# Nanobody design against a PemK/MazF-like toxin from Pseudovibrio

The surface this nanobody covers on the target is part greasy and part strongly positive. Helices supply arginines, a lysine and a few small or oily side chains, while neighbouring strands add a hydrophobic floor. The target is a PemK-like, MazF-like toxin of a type II toxin-antitoxin system from Pseudovibrio sp. Tun.PSC04-5.I4; toxins of this family typically cut RNA and are held in check by a partner antitoxin. Structures and binding changes on this page are a model's predictions, not laboratory observations.

Target sequence: MRQGDLFQYRYLWAYQAKRGEEAGRKSRPCCLVIKVRDQLALFPCTTQEPEGRGRIYLEIPDLERKRANLDTRSFIVLDEFNIVRDGQLYDFESLRPQGQFSEQFLRKIARVLKDARAEKRQIQNTHRT

Starting nanobody: QVQLVESGGGLVQAGGSLRLSCAASGRTDDISAAGWFRQAPGKEREIVGAIYDILGITYYADSVRGRVTISRDYAQNTVYLQMNSLKPEDTAVYYCAATDFLLHTSVTEAEGYDYWGQGTQVTVSS

Structure prediction before any mutation:
């Protein structure tokens, strides 16, 4: 698994986790943005532009969308993510990535995340078990 | 440029505790990750723990898991390593390291860090 890879993953949204849900309801494209040893930070993609004041996201550029094998206009959500350990890979539909973002786009994502932290904006971390 | 200075090392009895400090100066706002490494005599330098600032993700080596905590004080530009239940095997020179590279593929490798302190000795007696 490499940074920038996209996987079909049963992502658990922060609001679902706060309700006590322990598993995502369906698979969706998620990007492995940061890998720290056995910890994988997965960020969800969606075809619906995130709603609400203060949401952090990027529209995925067309070339990156094609690299990621995403069929339609999509967004990556950056104000929440799931942390997955290497013993918790069963929520992946396949361990073969469907596509991969470029390093340039990953650096843009990382810059957005760093700037959000500098502005003390909240980014929700959901640990998967 | 970033400069790192470790302190807080010393001699401690087995079972004791120490808190190591790493004071950062210079362009510290650019730091994206910080780590603690150690090197015992005759051994290679090894990771103790790291913090990846962008997401607040921490990592700890298995040999110290549950006994150490890494934290950062942004107001003081300082990274701490709290070590508890120390063992003679923890005897080493401890180094603070940091990087300003935004994407960091491995915080466990020394080559992933651009800035290093000079080290502080920790000696744990039986």
């Amino acid at each position: 698994m490499r940074q920038g890879d996209l996987f079909q993953y049963r992502y658990l949204w922060a609001y679902q986790a706060k309700r006590g849900e322990e598993a995502g309801r369906k698979s969706r494209p998620c990007c492995l943005v940061i890998k720290v040893r056995d910890q994988l930070a997965l960020f969800p993609c969606t075809t619906q532009e995130p709603e609400g004041r203060g949401r952090i996201y990027l529209e995925i550029p067309d070339l990156e969308r094609k690299r990621a094998n995403l069929d339609t206009r999509s967004f990556i959500v950056l104000d929440e993510f799931n942390i997955v350990r290497d013993g918790q890979l069963y929520d992946f539909e396949s361990l073969r990535p469907q596509g991969q973002f470029s390093e340039q786009f990953l650096r843009k994502i990382a810059r957005v995340l760093k700037d959000a932290r500098a502005e003390k904006r909240q980014i929700q971390n959901t640990h998967r078990t | 440029q970033v400069q790192l200075v470790e302190s807080g090392g010393g001699l401690v009895q087995a079972g004791g505790s120490l808190r190591l400090s790493c004071a950062a100066s210079g362009r510290t706002d650019d730091i994206s990750a910080a780590g603690w490494f150690r090197q015992a005599p005759g051994k290679e330098r090894e990771i103790v723990g790291a913090i990846y600032d962008i997401l607040g993700i921490t990592y700890y080596a298995d040999s110290v898991r549950g006994r150490v905590t890494i934290s950062r004080d942004y107001a003081q530009n300082t990274v701490y390593l709290q070590m508890n239940s120390l063992k003679p095997e923890d005897t080493a020179v401890y180094y603070c390291a940091a990087t300003d590279f935004l994407l960091h593929t491995s915080v466990t490798e020394a080559e992933g860090y651009d800035y290093w302190g000079q080290g502080t000795q920790v000696t744990v007696s039986s």

Residues are numbered sequentially along each chain, not by an antibody scheme. On the target, the helical side of the site includes Leu106, Arg107, Ala110, Arg111, Leu113, Lys114 and Arg117. The strands bring Val33, Ile34, Val36, Phe43, Phe81 and Ile83, and Gln3 and Arg37 sit in loops. In the starting nanobody, CDR2 does much of the work. Leu55 reaches the hydrophobic floor, Ile54 lies against Leu113 and Lys114, and Tyr59 covers Arg37. The backbone of CDR1 hydrogen-bonds to Lys114, and CDR3 adds Leu103 against Leu106, Arg107 and Ala110.

Design 1. The mutations are Leu55→Gln and Gly56→Arg, side by side in CDR2. Leu55 is buried against the target's Ile34, Phe43, Phe81 and Leu113, while Gly56 only grazes Arg117. Logged Leu55→Gln with Gly56→Arg. Predicted affinity for the target: much worsened. The model finds no dependable placement for this variant, so there are no new contacts to read. A likely reason is that a polar side chain suits the oily pocket poorly and an added positive charge sits badly near Arg117, though the pair can't be separated. The starting nanobody remains the best design so far.

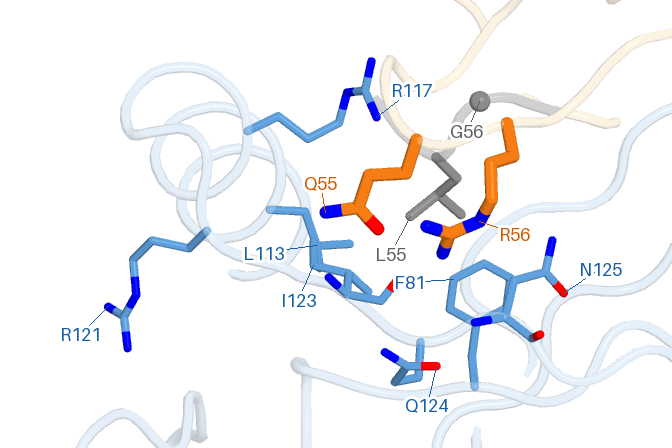
Leu55→Gln and Gly56→Arg laid onto the earlier design's pose, with the old side chains gray, the new ones orange and target residues including Phe81, Leu113 and Arg117 blue. The close-ups each come from a single predicted structure, whose polar contacts are dashed; the discussion ignores those that don't recur across predictions.

Design 2. The mutations are Asp29→Ser in CDR1 and Phe101→Asp in CDR3. Asp29 hydrogen-bonds to the target's Lys114 through its backbone, and Phe101 has no steady contact with the target. The pair, when placed in the best design so far, is predicted to shift binding favorably. Asp101 now forms a salt bridge with Arg107, while Ser29 makes no steady contact. Nearby, the backbone of Asp100 picks up Lys114 as that of Ile31 lets it go, and Leu102 settles against Ile34 and Ala110. The new charge pairing is the likeliest source of the gain, but this design alone can't prove it. Both mutations are carried forward.

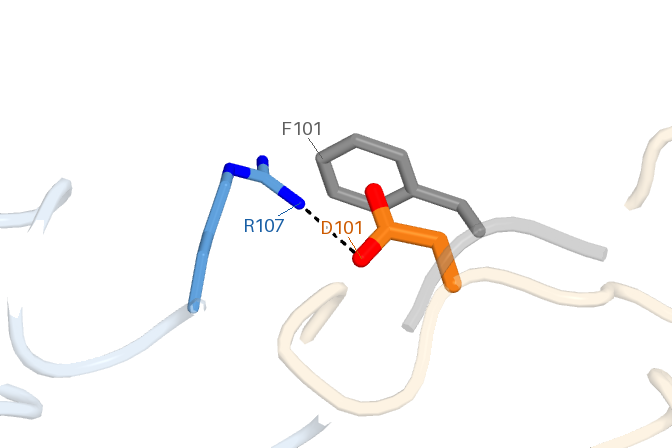
Phe101→Asp, shown beside the target's Arg107.

Design 3. The single mutation is Ser29→Asp, which restores the original CDR1 residue while keeping Asp101. Ser29 has no steady contact to lose. The change yields a binder that, compared to the best design so far, is predicted to grip the target more firmly. The backbone of Asp29 again hydrogen-bonds to Lys114, and Leu102 now lies against Lys114, though it gives up Ile34. A negative side chain close to a lysine is probably welcome here. The result also suggests that the gain in design 2 came from Asp101 rather than Ser29. Asp29 is carried forward.

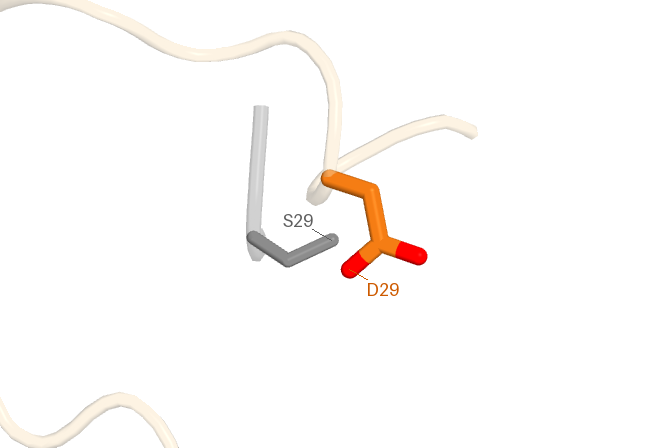
Ser29→Asp in CDR1, with no target residue close enough to be drawn.

Design 4. The mutations are Ile57→Val in CDR2 and Leu103→Phe in CDR3. Ile57 lies against the target's Val36 and Gln39. Leu103 packs on Leu106 and Arg107, and its backbone hydrogen-bonds to Gln3. Logged Ile57→Val with Leu103→Phe. Predicted affinity for the target: much worsened. Val57 keeps Val36 but not Gln39, and Phe103 covers Gln3 and Leu106 but loses Arg107 and the backbone bond. One side chain is shorter and the other bulkier, so both may fit less well, and the pair leaves their shares unknown. The best design so far keeps Ile57 and Leu103.

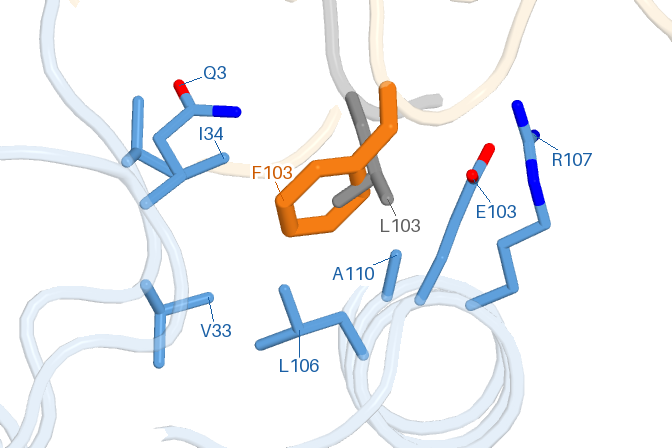
Leu103→Phe, with the target's Gln3, Leu106, Arg107 and Ala110 among the residues drawn.

Design 5. The single mutation is Asp53→Glu in CDR2, which lengthens an acidic side chain without changing its charge. The backbone of Asp53 hydrogen-bonds to the target's Arg117. The mutation, when placed in the best design so far, is predicted to shift binding unfavorably. Glu53 keeps that backbone bond and adds a salt bridge with Arg117, yet Asp29 loses its backbone bond to Lys114. The extra length may disturb the neighbouring loop by more than the new charge pairing repays. Asp53 stays.

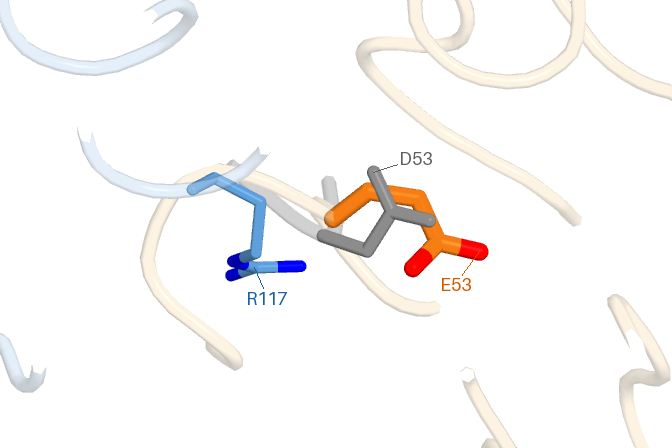
Asp53→Glu, shown beside the target's Arg117.

Design 6. The mutations are Ile54→Asp in CDR2 and Leu102→Tyr in CDR3. Ile54 packs on the target's Leu113 and Lys114, and its backbone hydrogen-bonds to Arg117. Leu102 lies against Ala110, Arg111 and Lys114. The double mutant yields a binder that, compared to the best design so far, is predicted to grip the target less firmly. Asp54 now rests on Arg117 alone, without a clear salt bridge, and Tyr102 covers Ile34 and Ala110. Swapping an oily side chain for a charged one probably costs the contact with Leu113, but Tyr102 may share the blame. Neither mutation is kept.

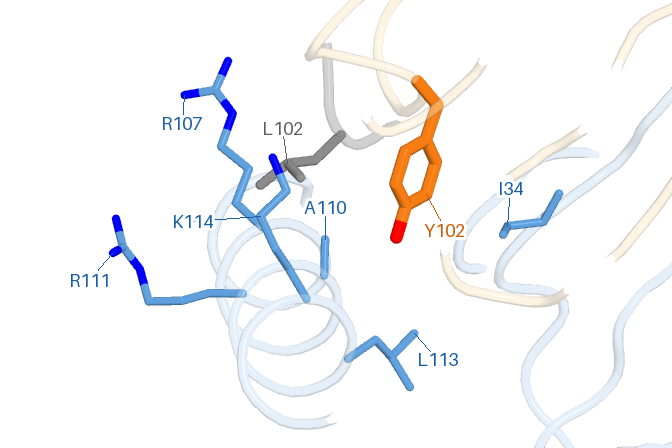
Leu102→Tyr, with the target's Ile34, Ala110, Arg111 and Lys114 among the residues drawn.

Design 7. The single mutation is Tyr59→Gln, at the edge of CDR2. Tyr59 lies over the target's Arg37 and hydrogen-bonds to it. Logged Tyr59→Gln. Predicted affinity for the target: worsened. Gln59 still rests on Arg37 but without the hydrogen bond. Asp29, Asp30 and Asp53 also lose their backbone bonds to the target, while Asp100 gains one to Lys114. The likely reason is that the smaller, non-aromatic side chain covers the arginine less well. Tyr59 stays.

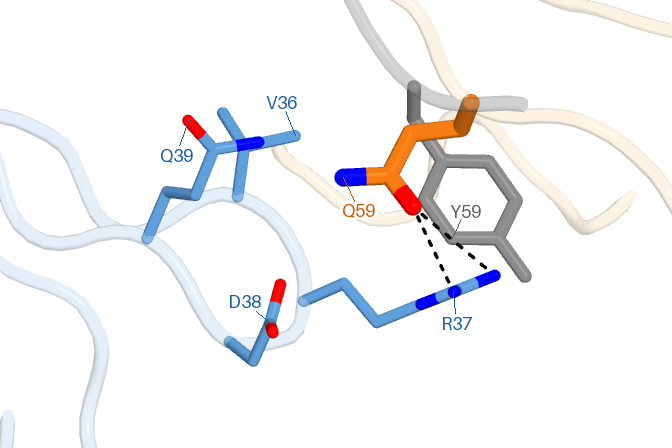
Tyr59→Gln, with the target's Val36, Arg37, Asp38 and Gln39.

Design 8. The mutations are Ile57→Glu and Tyr59→Glu, both in CDR2. Ile57 packs on the target's Val36 and Gln39, and Tyr59 covers Arg37 with a hydrogen bond. The pair, when placed in the best design so far, is predicted to shift binding unfavorably. Glu59 does form a salt bridge with Arg37, but Glu57 loses Val36, the whole pose moves, and the backbone bonds from Asp29, Asp30 and Asp53 disappear. A charge facing a hydrophobic strand at position 57 is a plausible cause, one the salt bridge doesn't offset. The best design so far is unchanged.

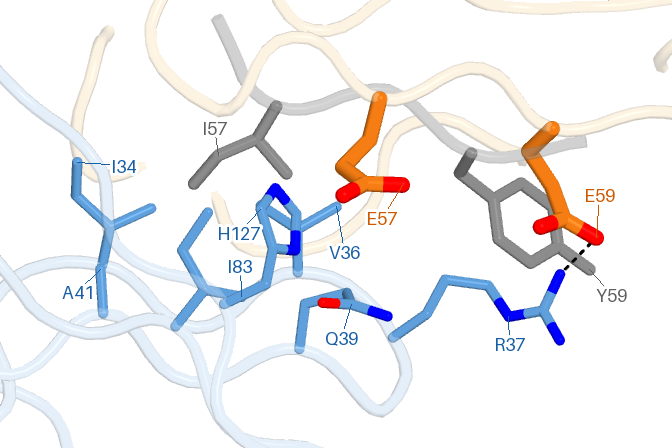
Ile57→Glu and Tyr59→Glu, with the target's Val36, Arg37, Gln39 and Ile83 among the residues drawn.

Design 9. The single mutation is Ser106→Gly in CDR3. Ser106 has no steady contact with the target. The change yields a binder that, compared to the best design so far, is predicted to grip the target more firmly. Gly106 makes no steady contact either. Elsewhere, Ile57 gains Ile83 and Asp30 loses its backbone bond to Lys114. These contacts don't explain the gain; glycine's greater freedom may let the loop settle better, but that is a guess. Gly106 is carried forward.

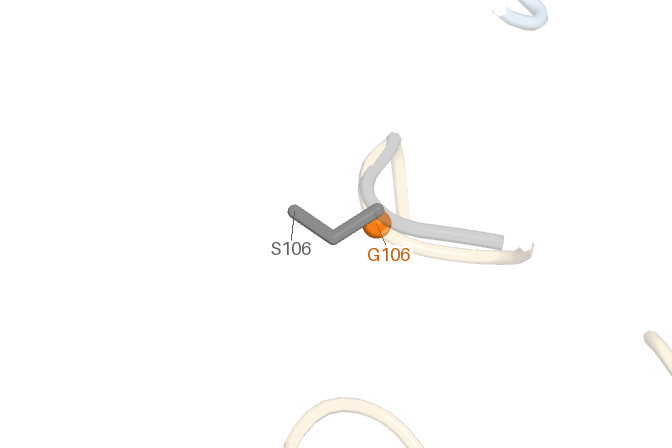
Ser106→Gly in CDR3, with no target residue close enough to be drawn.

Design 10. The mutations are Asp53→Trp and Thr58→Gln in CDR2. The backbones of these residues hydrogen-bond to the target, Asp53 to Arg117 and Thr58 to Gln39. Logged Asp53→Trp with Thr58→Gln. Predicted affinity for the target: worsened. Trp53 makes only a glancing contact with Arg117, whereas Gln58 keeps its backbone bond. Asp29 and Ile31 lose their bonds to Lys114, and Asp100 gains one. Replacing a small acidic residue with a large neutral one beside an arginine is the likelier fault, though Gln58 isn't cleared. Asp53 and Thr58 stay.

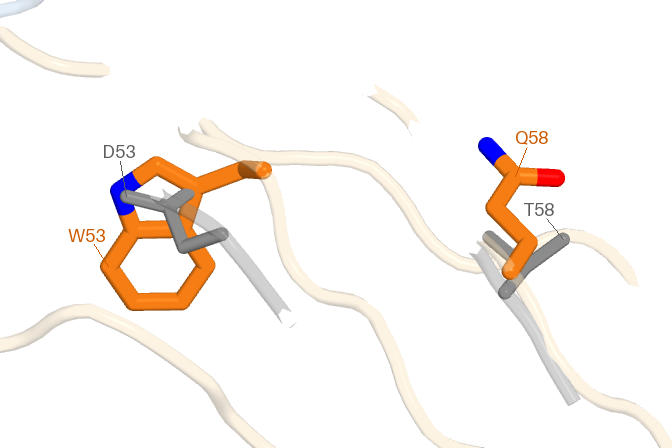
Asp53→Trp and Thr58→Gln in CDR2, with no target residue close enough to be drawn.

Design 11. The mutations are Tyr52→Arg and Asp53→Gly in CDR2. Tyr52 packs on the target's Ile34, and the backbone of Asp53 bonds to Arg117. The pair, when placed in the best design so far, is predicted to shift binding unfavorably. Arg52 finds a hydrogen bond to Gln3 and lies along Ile34 and Val36, but Gly53 is left with little more than a brush against Arg117. The mutations remove a negative charge and add a positive one near an already positive surface, which probably hurts. Neither is kept.

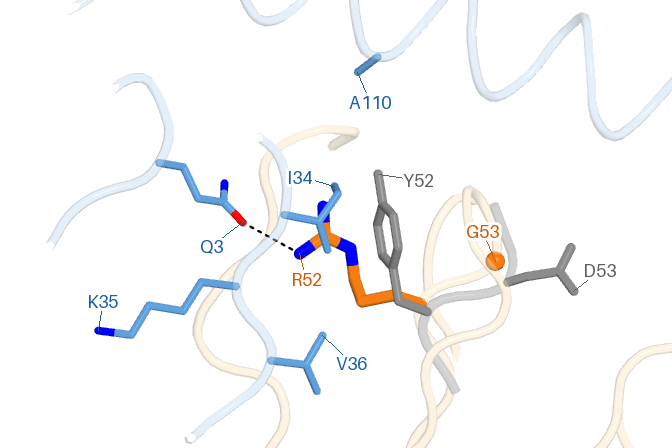
Tyr52→Arg and Asp53→Gly, with the target's Gln3, Ile34, Val36 and Ala110 among the residues drawn.

Design 12. The mutations are Thr105→Gln and Thr108→Asp in CDR3. Thr105 rests on the target's Gln3, and Thr108 hydrogen-bonds to Arg37. The double mutant yields a binder that, compared to the best design so far, is predicted to grip the target more firmly. Gln105 keeps its place on Gln3, and Asp108 forms a salt bridge with Arg37. Ser32 gains a hydrogen bond to Lys114 and the backbone of Leu55 one to Asn125, while Asp29 and Ile31 lose theirs to Lys114. Trading a neutral partner for a negative one opposite an arginine is the likely benefit, with Gln105's share unresolved. Both mutations are carried forward.

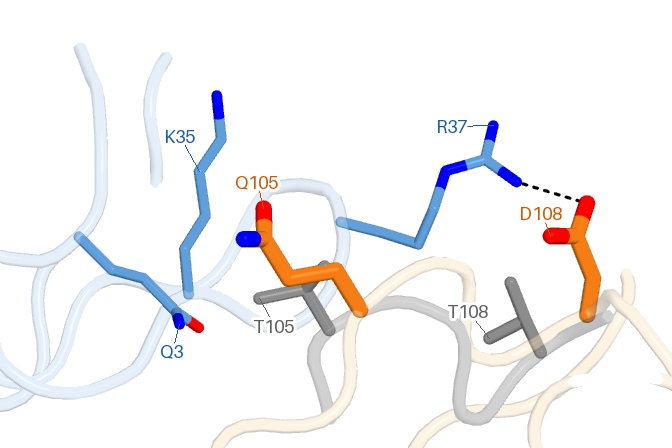
Thr105→Gln and Thr108→Asp, with the target's Gln3, Lys35 and Arg37.

Design 13. The single mutation is Asp101→Trp in CDR3. Asp101 holds the salt bridge with the target's Arg107. Logged Asp101→Trp. Predicted affinity for the target: much worsened. Trp101 lies against Arg107 but can't pair with its charge. The backbones of Asp29, Ile31 and Asp53 gain bonds to the target, yet Asp53 loses its own salt bridge with Arg117. Loss of the negative charge at position 101 is the simplest explanation. Asp101 stays.

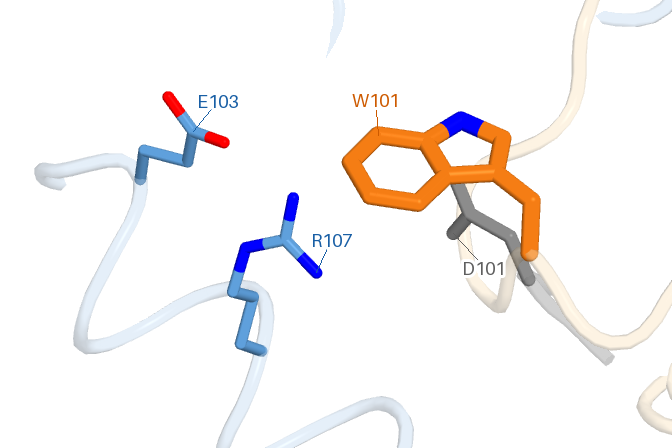
Asp101→Trp, with the target's Glu103 and Arg107.

Design 14. The mutations are Leu103→Trp and Val107→Gln in CDR3. Leu103 packs on the target's Leu106, Arg107 and Ala110 and has a backbone bond to Gln3; Val107 covers Val36 and Arg37. The pair, when placed in the best design so far, is predicted to shift binding strongly in the unfavorable direction. Trp103 touches Gln3, Glu103 and Leu106 but loses Arg107, Ala110 and the backbone bond. Gln107 drifts to the fringe of Lys35, and the pose shifts. An oversized side chain and a polar one in a hydrophobic spot both look unsuited, and their costs can't be divided. Leu103 and Val107 stay.

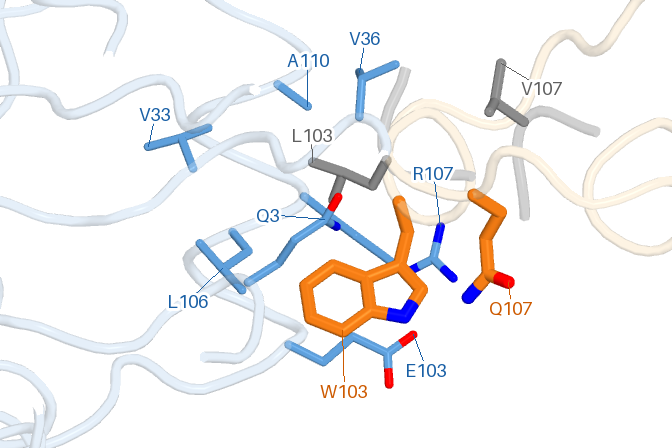
Leu103→Trp and Val107→Gln, with the target's Gln3, Val36, Leu106 and Arg107 among the residues drawn.

Design 15. The single mutation is His104→Leu in CDR3. His104 sits at the margin, just within reach of the target's Gln3. The change yields a binder that, compared to the best design so far, is predicted to grip the target about as firmly. Leu104 has the same marginal contact. Some bonds trade places around it: Asp29 and Ile31 regain Lys114 through their backbones, and Ser32 loses it. A side chain that touches so little probably has little influence. With no predicted gain, His104 stays.

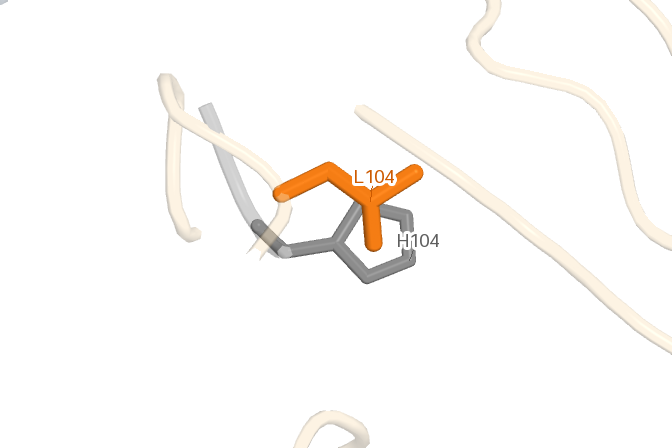
His104→Leu in CDR3, with no target residue close enough to be drawn.

Design 16. The mutations are Tyr52→Phe and Ile54→Leu in CDR2. Tyr52 packs on the target's Val36, and Ile54 on Lys114 and Arg117. Logged Tyr52→Phe with Ile54→Leu. Predicted affinity for the target: worsened. Phe52 keeps Val36, and Leu54 reaches Ala110, Leu113 and Lys114 with a backbone bond to Arg117. Against that, Ser32 loses its bond to Lys114, Asp53 its salt bridge with Arg117, and Leu55 its backbone bond to Asn125. The lost polar contacts may outweigh the added packing, but the pair doesn't show which mutation is responsible. Neither is kept.

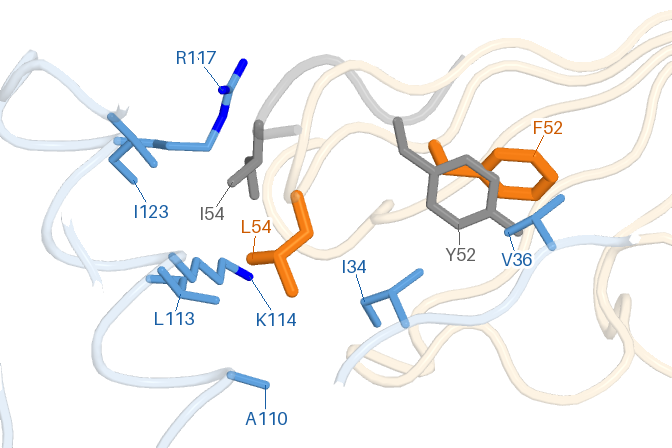
Tyr52→Phe and Ile54→Leu, with the target's Val36, Leu113, Lys114 and Arg117 among the residues drawn.

Design 17. The mutations are Ser32→Ala in CDR1 and Ile54→Leu in CDR2. Ser32 hydrogen-bonds to the target's Lys114, and Ile54 packs on Lys114 and Arg117. The pair, when placed in the best design so far, is predicted to shift binding favorably. Ala32 is left with only a faint contact to Lys114, while Leu54 spans Leu113, Lys114 and Arg117. The backbones of Asp29 and Ile31 now bond to Arg117, though Leu102 and Leu103 give up some packing. Better hydrophobic cover by Leu54 is a reasonable inference, with Ala32's part unknown. Since Leu54 appears here in a favorable pair, it is less likely to be the sole fault in design 16. Both mutations are carried forward.

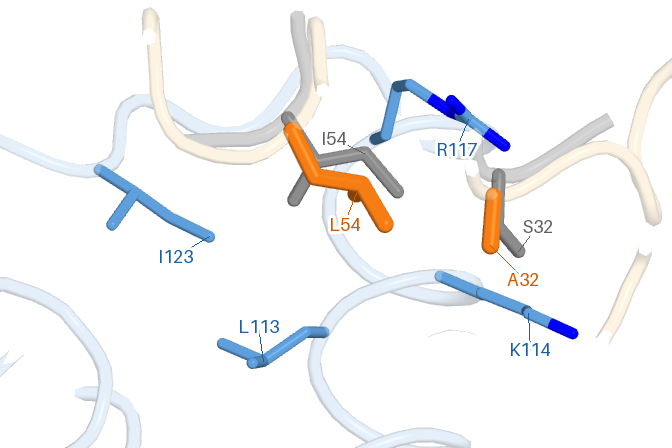
Ser32→Ala and Ile54→Leu, with the target's Leu113, Lys114, Arg117 and Ile123.

Design 17 is the overall best, and its predicted affinity is far better than that of the starting nanobody. It differs from the start by Ser32→Ala, Ile54→Leu, Phe101→Asp, Thr105→Gln, Ser106→Gly and Thr108→Asp.

Final nanobody: QVQLVESGGGLVQAGGSLRLSCAASGRTDDIAAAGWFRQAPGKEREIVGAIYDLLGITYYADSVRGRVTISRDYAQNTVYLQMNSLKPEDTAVYYCAATDDLLHQGVDEAEGYDYWGQGTQVTVSS

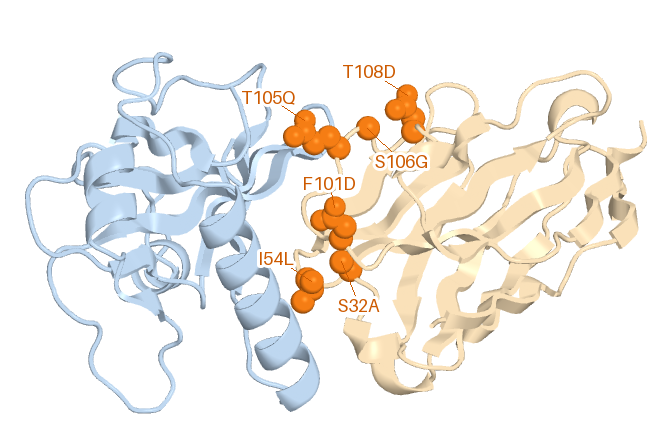
The whole final complex, with the target pale blue, the nanobody pale orange and the side chains that differ from the start as orange spheres.

What this target wants from a binder, as far as the predictions go, is negative charge set precisely against its arginines, with compact hydrophobic side chains between. The clearest case is position 101: Asp pairs with the target's Arg107, and replacing it with Trp alone is costly. Asp108 appears to do a similar job at Arg37, though it arrived together with Gln105. Asp is also favored at 53, near Arg117, where Glu alone is worse and Trp and Gly fare badly in pairs. At 29, Asp is favored over Ser.

Charge alone isn't enough. Glu59 makes a salt bridge with Arg37 within a losing pair, and Tyr59, which covers that arginine with an aromatic ring, also outranks Gln. For the hydrophobic ground, the predictions favor Leu at 55 and 103, Ile at 57 and Val at 107, with Leu acceptable and perhaps preferable to Ile at 54. The alternatives tried at these positions were polar, charged, bulkier or slightly shorter, but all came in pairs, so the cost of each is uncertain. Tyr52 and Leu102 are best left alone for the same qualified reason.

Away from direct contact, Gly106 is favored over Ser for reasons the contacts don't reveal, and position 104 seems tolerant. The things to avoid are polar or charged groups facing the oily strands, oversized side chains at 103, and added positive charge near a surface already rich in arginine and lysine.